User: The target is a bacterial steroid Delta-isomerase: MLTMEKTADYVKRWVAAFESKDLDRVLDFYTNDVIFHSPLVARLSHDPSGTVQGKAALRAYVKKGFEVFDHIKFTVLDVLRGVDSIAIHYKGITGTHVVEVLFFDKDGMVRESYVHYSSPE

The starting binder is a nanobody: ELQLVESGGGLVQAGGSLTVSCAASGFTFGFYVMHWSRQAPGKERELVATIGKHGLEFYADTVKGRFTISRDNAKNTLYLQMNSLKPEDTAMYYCARRRSSDSTYDYWGQGTQVTVSG

The two are predicted to dock like this:
Amino acid sequence: MLTMEKTADYVKRWVAAFESKDLDRVLDFYTNDVIFHSPLVARLSHDPSGTVQGKAALRAYVKKGFEVFDHIKFTVLDVLRGVDSIAIHYKGITGTHVVEVLFFDKDGMVRESYVHYSSPE
Amino acid sequence: ELQLVESGGGLVQAGGSLTVSCAASGFTFGFYVMHWSRQAPGKERELVATIGKHGLEFYADTVKGRFTISRDNAKNTLYLQMNSLKPEDTAMYYCARRRSSDSTYDYWGQGTQVTVSG
């Protein structure tokens, strides 16, 4: 059994990748078969399922987000550890509170994630 | 010409410390998950510690709190700092590269022997 460590440092790198708006840096955190869930998917991609499947589709979604928002700043408030996951509580692009849960594979790559907002999206 | 070369093993008294290193060449070191495994005589190889591409570290319960994995991507080098060594830590220590999350393929070095006496 393995114990996960350095989650705070990991989250700093994850945030830095998004704040850089470098698609390759962001996508490098995710598995090829990643499943991504967010209410914002429905709004930006007109997909009511709120779900993106696969790294290529996630890249397209993230690219659209980078085109819509001029400045990306995530202010991390807390990082909570699960068994094979973390929950990141942060203030997002519009200053709303976000909880984003990342589920890892055995190599520490994100295989699935869920984004939650403090108010309805 | 992919190579992983471990070094720094030796004989150490119980309670002592030792750092082993792995020099990597022939690939872009920072793109890969790296790990240390060990094998004692007559035992199965066991995963000791893993370091991800983005700084997550994973430790076996038997070494947690005593061992620290690290990497220096500028020097293409993987490290394992071993403190509070016990005779049970005696093993051949192997550096390994993992290609991706869905790969079953690991590439292994030849190993470096750590022997803890006493």
């Amino acid at each position: 059994m393995l114990t996960m460590e350095k989650t705070a440092d990991y989250v700093k790198r994850w945030v830095a990748a998004f704040e850089s708006k470098d698609l390759d840096r962001v996508l490098d955190f995710y598995t090829n078969d990643v499943i991504f869930h967010s209410p914002l998917v429905a709004r930006l991609s007109h997909d009511p399922s709120g779900t993106v499947q696969g790294k290529a589709a996630l890249r397209a979604y993230v690219k659209k987000g980078f085109e819509v928002f001029d400045h990306i700043k995530f202010t991390v408030l807390d990082v909570l550890r699960g068994v094979d996951s973390i929950a990141i509580h942060y203030k997002g692009i519009t200053g709303t509170h976000v909880v984003e849960v990342l589920f890892f594979d055995k190599d520490g790559m994100v295989r699935e994630s869920y984004v939650h907002y403090s108010s309805p999206e | 010409e992919l190579q992983l070369v471990e070094s720094g093993g030796g004989l150490v008294q119980a309670g002592g410390s030792l750092t082993v290193s792995c020099a990597a060449s022939g690939f872009t070191f920072g793109f890969y998950v790296m790990h240390w495994s060990r094998q004692a005589p007559g035992k199965e190889r066991e995963l000791v510690a893993t370091i991800g591409k983005h700084g997550l570290e994973f430790y076996a319960d038997t070494v947690k709190g005593r061992f620290t994995i690290s990497r220096d991507n500028a020097k293409n080098t993987l490290y394992l700092q071993m403190n509070s060594l016990k005779p049970e830590d005696t093993a051949m220590y192997y550096c390994a590269r993992r290609r991706s999350s869905d790969s079953t393929y690991d590439y292994w070095g030849q190993g470096t022997q750590v022997t803890v006496s006493g």

Where do they meet?

Expert: Numbering runs sequentially along each chain, without an antibody scheme. The binder's CDR2 pairs backbone to backbone with the target strand Thr3 to Glu5, covers the nonpolar Leu2, Met4, Tyr10 and Phe104, and reaches Asp28. CDR1 and CDR3 meet the target loop carrying Lys106 and Asp107. All structures and outcomes come from comparing computed interfaces, not from measurement.

User: The first step changes the binder's phenylalanine 58 to lysine and aspartate 106 to tyrosine. Phe58, in CDR2, rests against target Leu2, Met4 and Gly108; Asp106, in CDR3, has no stable contact. What happens?

Expert: Predicted binding is greatly reduced, and no reliable pose emerges. A charge probably suits that nonpolar patch poorly, though the two replacements are not separated.

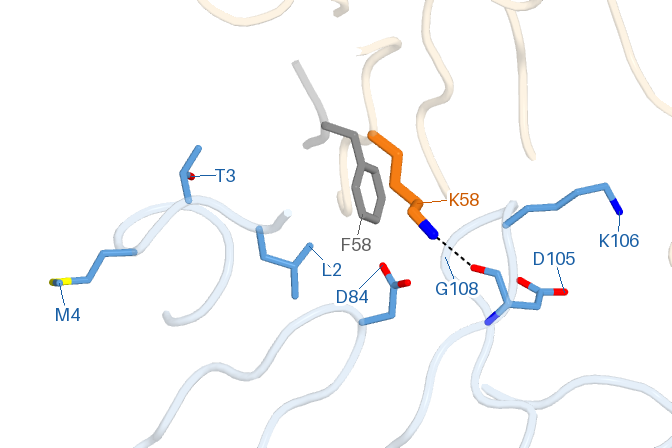
Phenylalanine 58 to lysine, old side chain gray and new orange, with target Leu2, Met4 and Gly108 in blue. In every panel, a dashed line is a polar contact in that particular model; the text follows the consensus of the predictions, so the two can differ.

User: What about leucine 56 to phenylalanine with threonine 104 to aspartate? In CDR2, Leu56 touches target Met4, Thr7, Tyr10 and Phe104; CDR3's Thr104 has no regular partner.

Expert: This ranks far worse than the start, and its placement is uncertain. The ring may be too bulky for the space leucine fills.

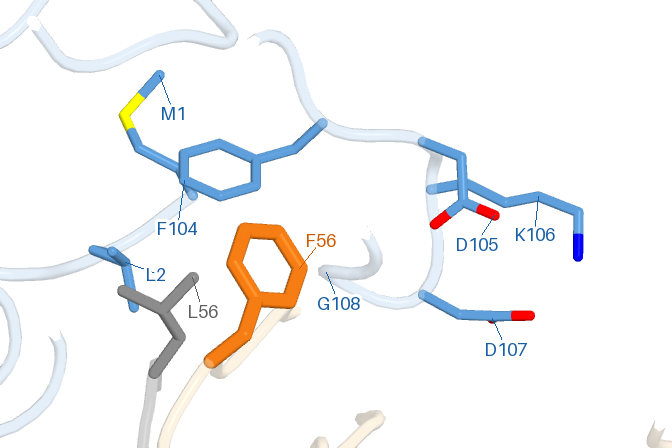
Leucine 56 to phenylalanine, with target Leu2, Phe104 and Gly108.

User: Suppose threonine 104 to aspartate comes with valine 33 to alanine, where CDR1 touches target Asp107.

Expert: That ranks better and becomes the incumbent, the design later steps build on. Ala33 still touches Asp107, while binder Asp104 finds no lasting partner. Binder His54 gains a backbone hydrogen bond to target Arg13, and binder Arg98 settles against target Lys106. The smaller alanine may let the loop sit closer, but either replacement could be responsible.

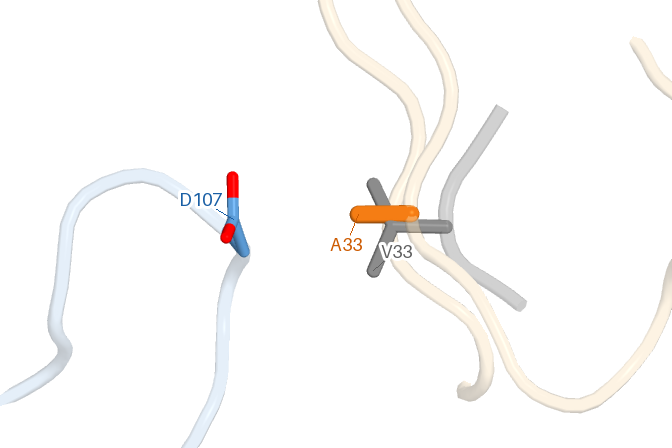
Valine 33 to alanine, with target Asp107.

User: And phenylalanine 58 to asparagine, at the target's Leu2 and Met4 patch, plus aspartate 106 to tyrosine, away from the contacts?

Expert: The pair is expected to reduce affinity sharply. Asn58 hydrogen bonds to the backbone of target Lys106, but the pose shifts and contacts with target Leu2 and Met4 are lost. Polar gains, including a salt bridge from binder Glu57 to target Lys6, apparently cannot replace the ring.

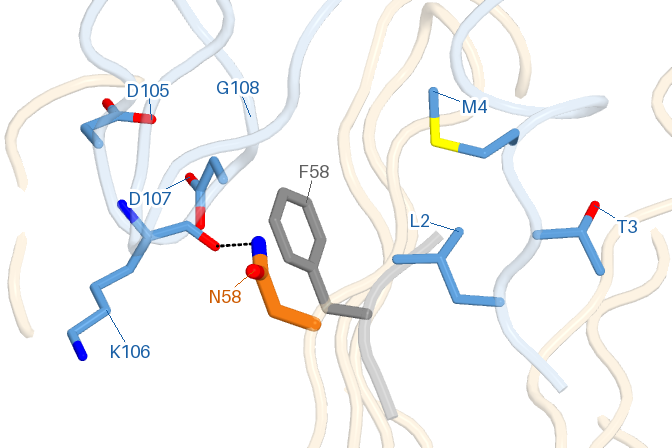
Phenylalanine 58 to asparagine, with target Leu2, Met4 and Lys106.

User: Next in CDR2 are glycine 52 to lysine and tyrosine 59 to threonine. Gly52 grazes target Asp107; Tyr59 pairs with the target backbone at Thr3 and leans on Glu5.

Expert: The variant ranks far worse, without a dependable pose. Lysine may crowd a tight spot, or threonine may support the strand pairing less well than a ring.

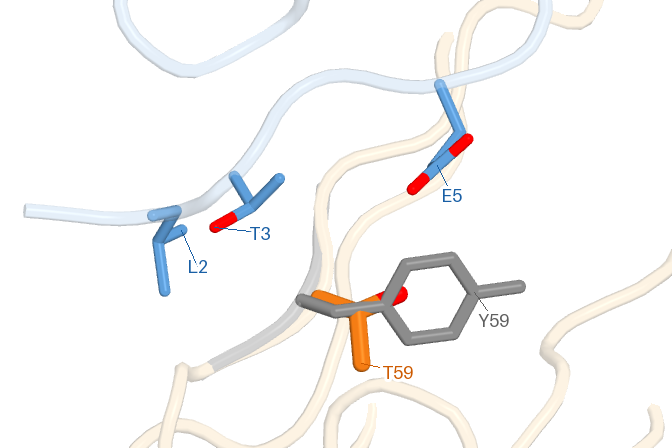
Tyrosine 59 to threonine, overlaid on the incumbent's pose, with target Thr3 and Glu5.

User: What does phenylalanine 58 to arginine do alone, replacing the ring against target Leu2, Met4 and Gly108?

Expert: Predicted binding is greatly reduced, and the binder has no clear placement. This isolates position 58, suggesting that the patch prefers a nonpolar ring to a flexible, charged chain.

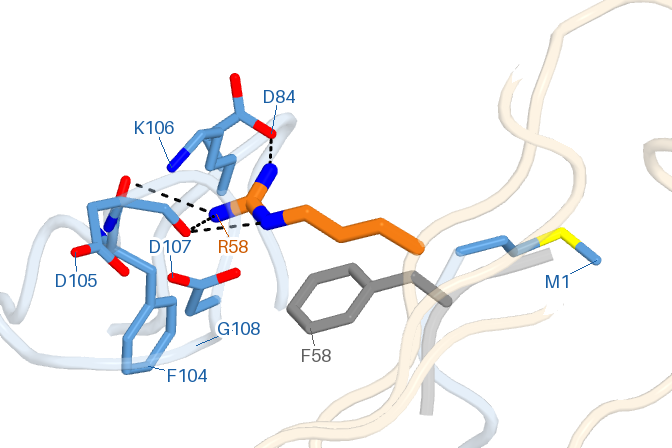
Phenylalanine 58 to arginine, with target Asp84, Asp105 and Gly108.

User: Consider glycine 55 to glutamate with arginine 99 to tryptophan. CDR2's Gly55 brushes target Lys6 and Arg13; CDR3's Arg99 lies near the similarly charged target Lys106.

Expert: Predicted binding is essentially unchanged, so the incumbent stays. Glu55 forms a salt bridge with target Arg13, Trp99 makes no consistent contact, and binder His35 hydrogen bonds to target Asp107. These apparent gains do not explain the flat result.

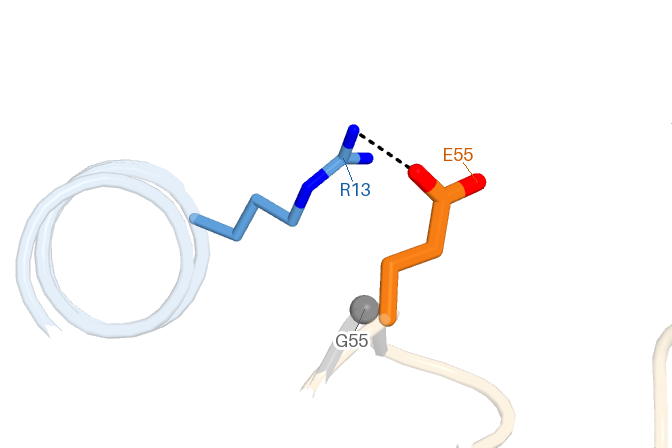
Glycine 55 to glutamate, with target Arg13.

User: How about leucine 56 to phenylalanine with phenylalanine 58 to asparagine? The old residues share target Met4 and Gly108, among other contacts.

Expert: It ranks far worse and yields no trustworthy pose. A ring at 56 seemingly cannot make up for the one removed at 58.

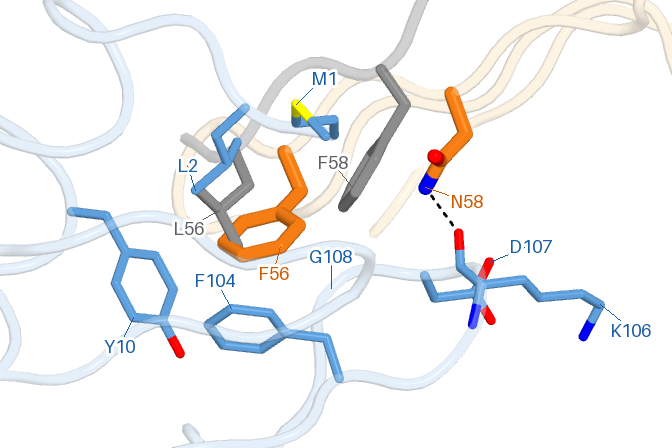
Leucine 56 to phenylalanine and phenylalanine 58 to asparagine, with target Leu2, Tyr10 and Phe104.

User: Now take alanine 33 to valine and arginine 98 to leucine. Both touch target Asp107; Arg98, in CDR3, forms a salt bridge with it and also lies along target Lys106.

Expert: Affinity is expected to fall steeply, and the pose is unresolved. Losing the salt bridge is the likelier cause, since the starting design accommodates Val33.

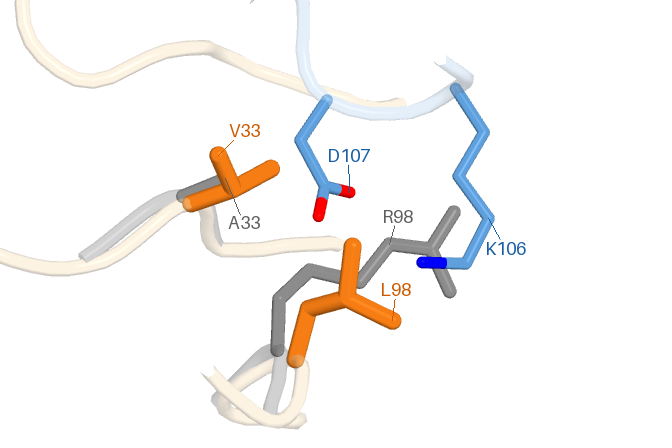
Arginine 98 to leucine and alanine 33 to valine, overlaid on the incumbent's pose, with target Lys106 and Asp107.

User: And arginine 98 to tyrosine at that same salt bridge, with glycine 55 to aspartate near target Arg13?

Expert: This ranks far worse. Tyr98 still touches target Lys106 and Asp107 but offers no charge. Asp55 pairs with target Arg13, while binder His54 loses its bond there. Both replacements at 98 suggest that the positive charge matters, though neither comes alone.

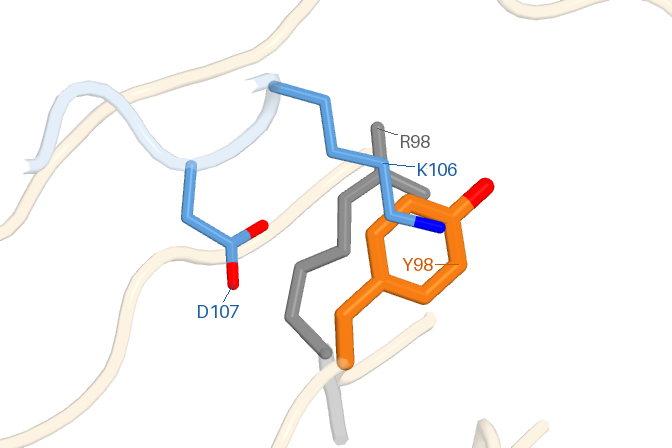
Arginine 98 to tyrosine, with target Lys106 and Asp107.

User: What of alanine 33 to asparagine and threonine 50 to glutamate? Ala33 contacts target Asp107, and CDR2's Thr50 just reaches target Lys106 and Asp107.

Expert: Predicted binding is much reduced, with no settled pose. Larger side chains may crowd the loop, and glutamate could repel Asp107.

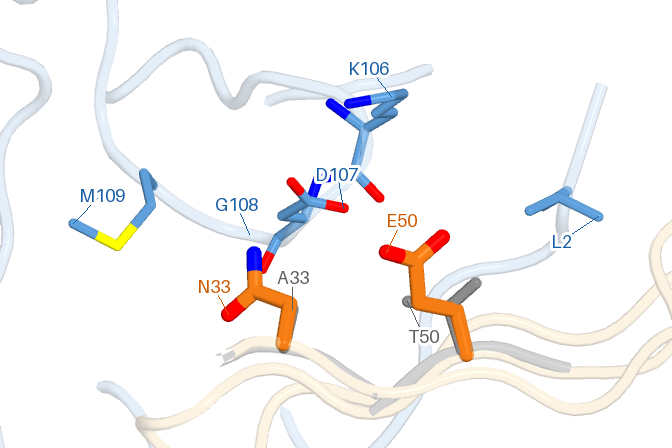
Alanine 33 to asparagine and threonine 50 to glutamate, overlaid on the incumbent's pose, with target Lys106 and Asp107.

User: Then come histidine 54 to valine and glutamate 57 to tyrosine, in CDR2. His54 touches target Tyr10 and Phe29 and hydrogen bonds to Asp28 and Arg13. Glu57 pairs with the target backbone at Glu5 and touches Lys6.

Expert: The design ranks far worse and cannot be placed reliably. Valine lacks histidine's ring and side-chain hydrogen bonding, a plausible cause, although Tyr57 may contribute.

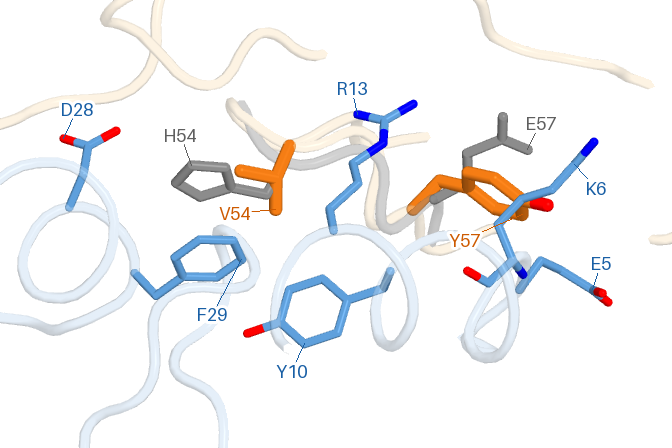
Histidine 54 to valine and glutamate 57 to tyrosine, overlaid on the incumbent's pose, with target Glu5, Tyr10 and Asp28.

User: What about glutamate 57 to leucine and tyrosine 59 to phenylalanine, whose backbones pair with target Glu5 and Thr3?

Expert: Predicted binding is improved, and both enter the incumbent. The backbone pairing persists, and Leu57 lies against target Glu5 as well as Lys6. Binder His35 bonds to target Asp107, and framework Asp61 to target Met1. Removing a negative charge beside Glu5 may help, but Phe59's share is unknown.

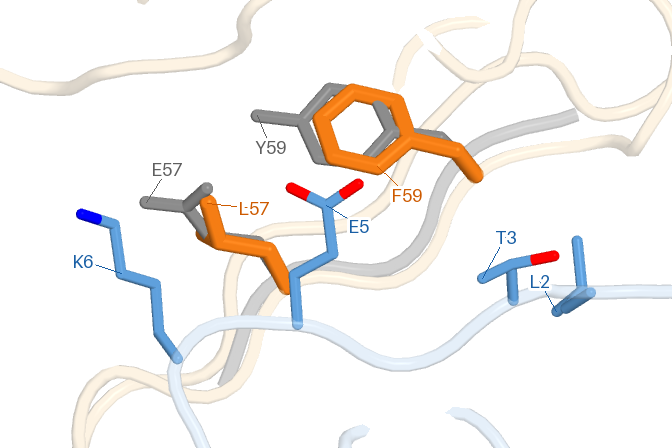
Glutamate 57 to leucine and tyrosine 59 to phenylalanine, with target Thr3, Glu5 and Lys6.

User: Suppose leucine 57 to glutamate, beside target Glu5 and Lys6, accompanies phenylalanine 58 to arginine, over target Leu2 and Met4.

Expert: That ranks far worse than the new incumbent, with no convincing pose. It probably combines lost ring packing with renewed repulsion from Glu5.

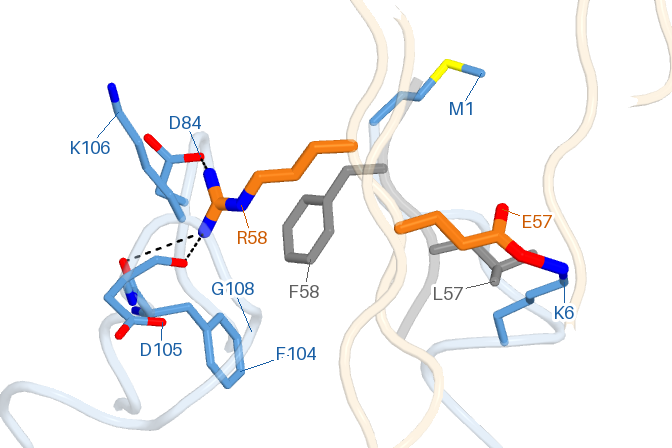
Phenylalanine 58 to arginine and leucine 57 to glutamate, with target Lys6, Asp84 and Gly108.

User: And glycine 52 to asparagine, at the edge of target Asp107, with phenylalanine 58 to glutamine, on the nonpolar patch?

Expert: These are expected to reduce affinity greatly, and the geometry is uncertain. Glutamine fits the pattern of polar residues at 58, though crowding at 52 is also possible.

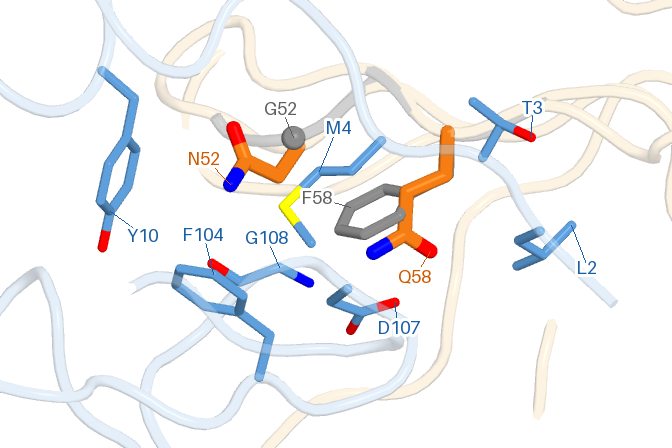
Phenylalanine 58 to glutamine and glycine 52 to asparagine, overlaid on the incumbent's pose, with target Leu2, Met4 and Asp107.

User: How does phenylalanine 58 to arginine, on that same patch, fare with serine 101 to asparagine? Ser101, in CDR3, skims target Asp105.

Expert: It ranks worse. Arg58 touches target Leu2 and Met4, forms a salt bridge with Asp84, and bonds to the target backbone at Asp105 and Lys106. Asn101 has no stable partner. The new bonds may partly compensate in this background, but the design with phenylalanine stays ahead.

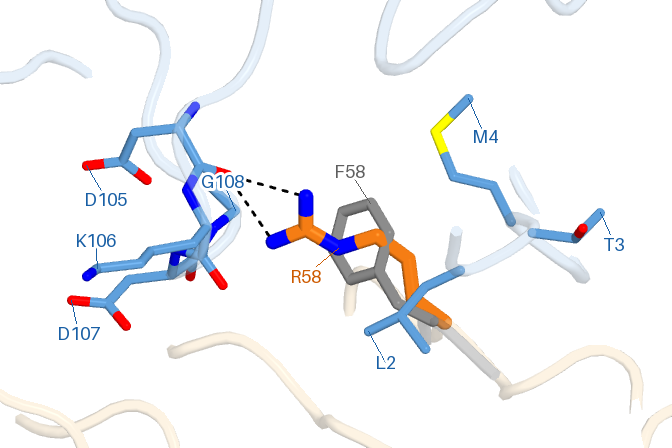
Phenylalanine 58 to arginine, with target Leu2, Met4, Asp105 and Lys106.

User: What about the binder's aspartate 106 to phenylalanine alone? Asp106 has no lasting target contact.

Expert: This is expected to enhance affinity and is kept. Phe106 makes no regular contact either, but binder Asp104 gains a salt bridge with target Lys106, and binder His54 regains its bond to target Arg13. Meanwhile, binder Asp61 releases target Met1, and binder Asp102 nears the like-charged target Asp105. The effect looks indirect, perhaps through the shape of CDR3.

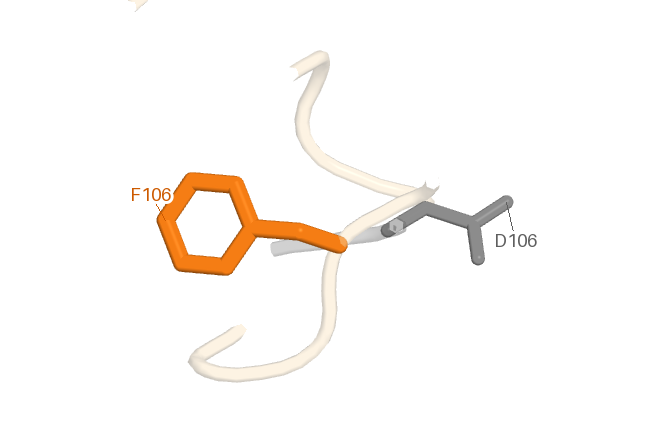
Aspartate 106 to phenylalanine, with no target residue close enough to draw.

User: Which design ranks best overall?

Expert: It carries Ala33, Leu57, Phe59, Asp104 and Phe106, and ranks far better than the start, with a confidently predicted interface: ELQLVESGGGLVQAGGSLTVSCAASGFTFGFYAMHWSRQAPGKERELVATIGKHGLLFFADTVKGRFTISRDNAKNTLYLQMNSLKPEDTAMYYCARRRSSDSDYFYWGQGTQVTVSG

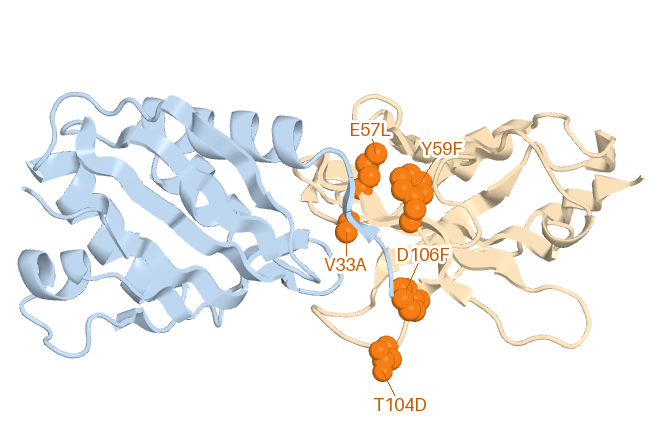
The final complex, target pale blue and binder pale orange, with side chains that differ from the start as orange spheres.

User: What does this target want from a binder?

Expert: The predictions favor a CDR2 that pairs with the target strand through positions 57 and 59, with leucine and phenylalanine the best combination tried there. Binder Phe58 covers target Leu2 and Met4, while binder Leu56 fits against target Tyr10 and Phe104. Binder Lys53 and His54 supply charge and hydrogen bonds to target Asp28.

At the target's loop, they favor a small binder residue at 33 and complementary charges: binder Arg98 for target Asp107, and binder Asp104 for target Lys106. Binder Phe106 appears to help from outside the interface.

They most clearly disfavor polar or charged residues at binder position 58. On the weaker evidence of paired replacements, they also disfavor a ring at 56, larger residues at 50 and 52, and giving up His54 or Arg98.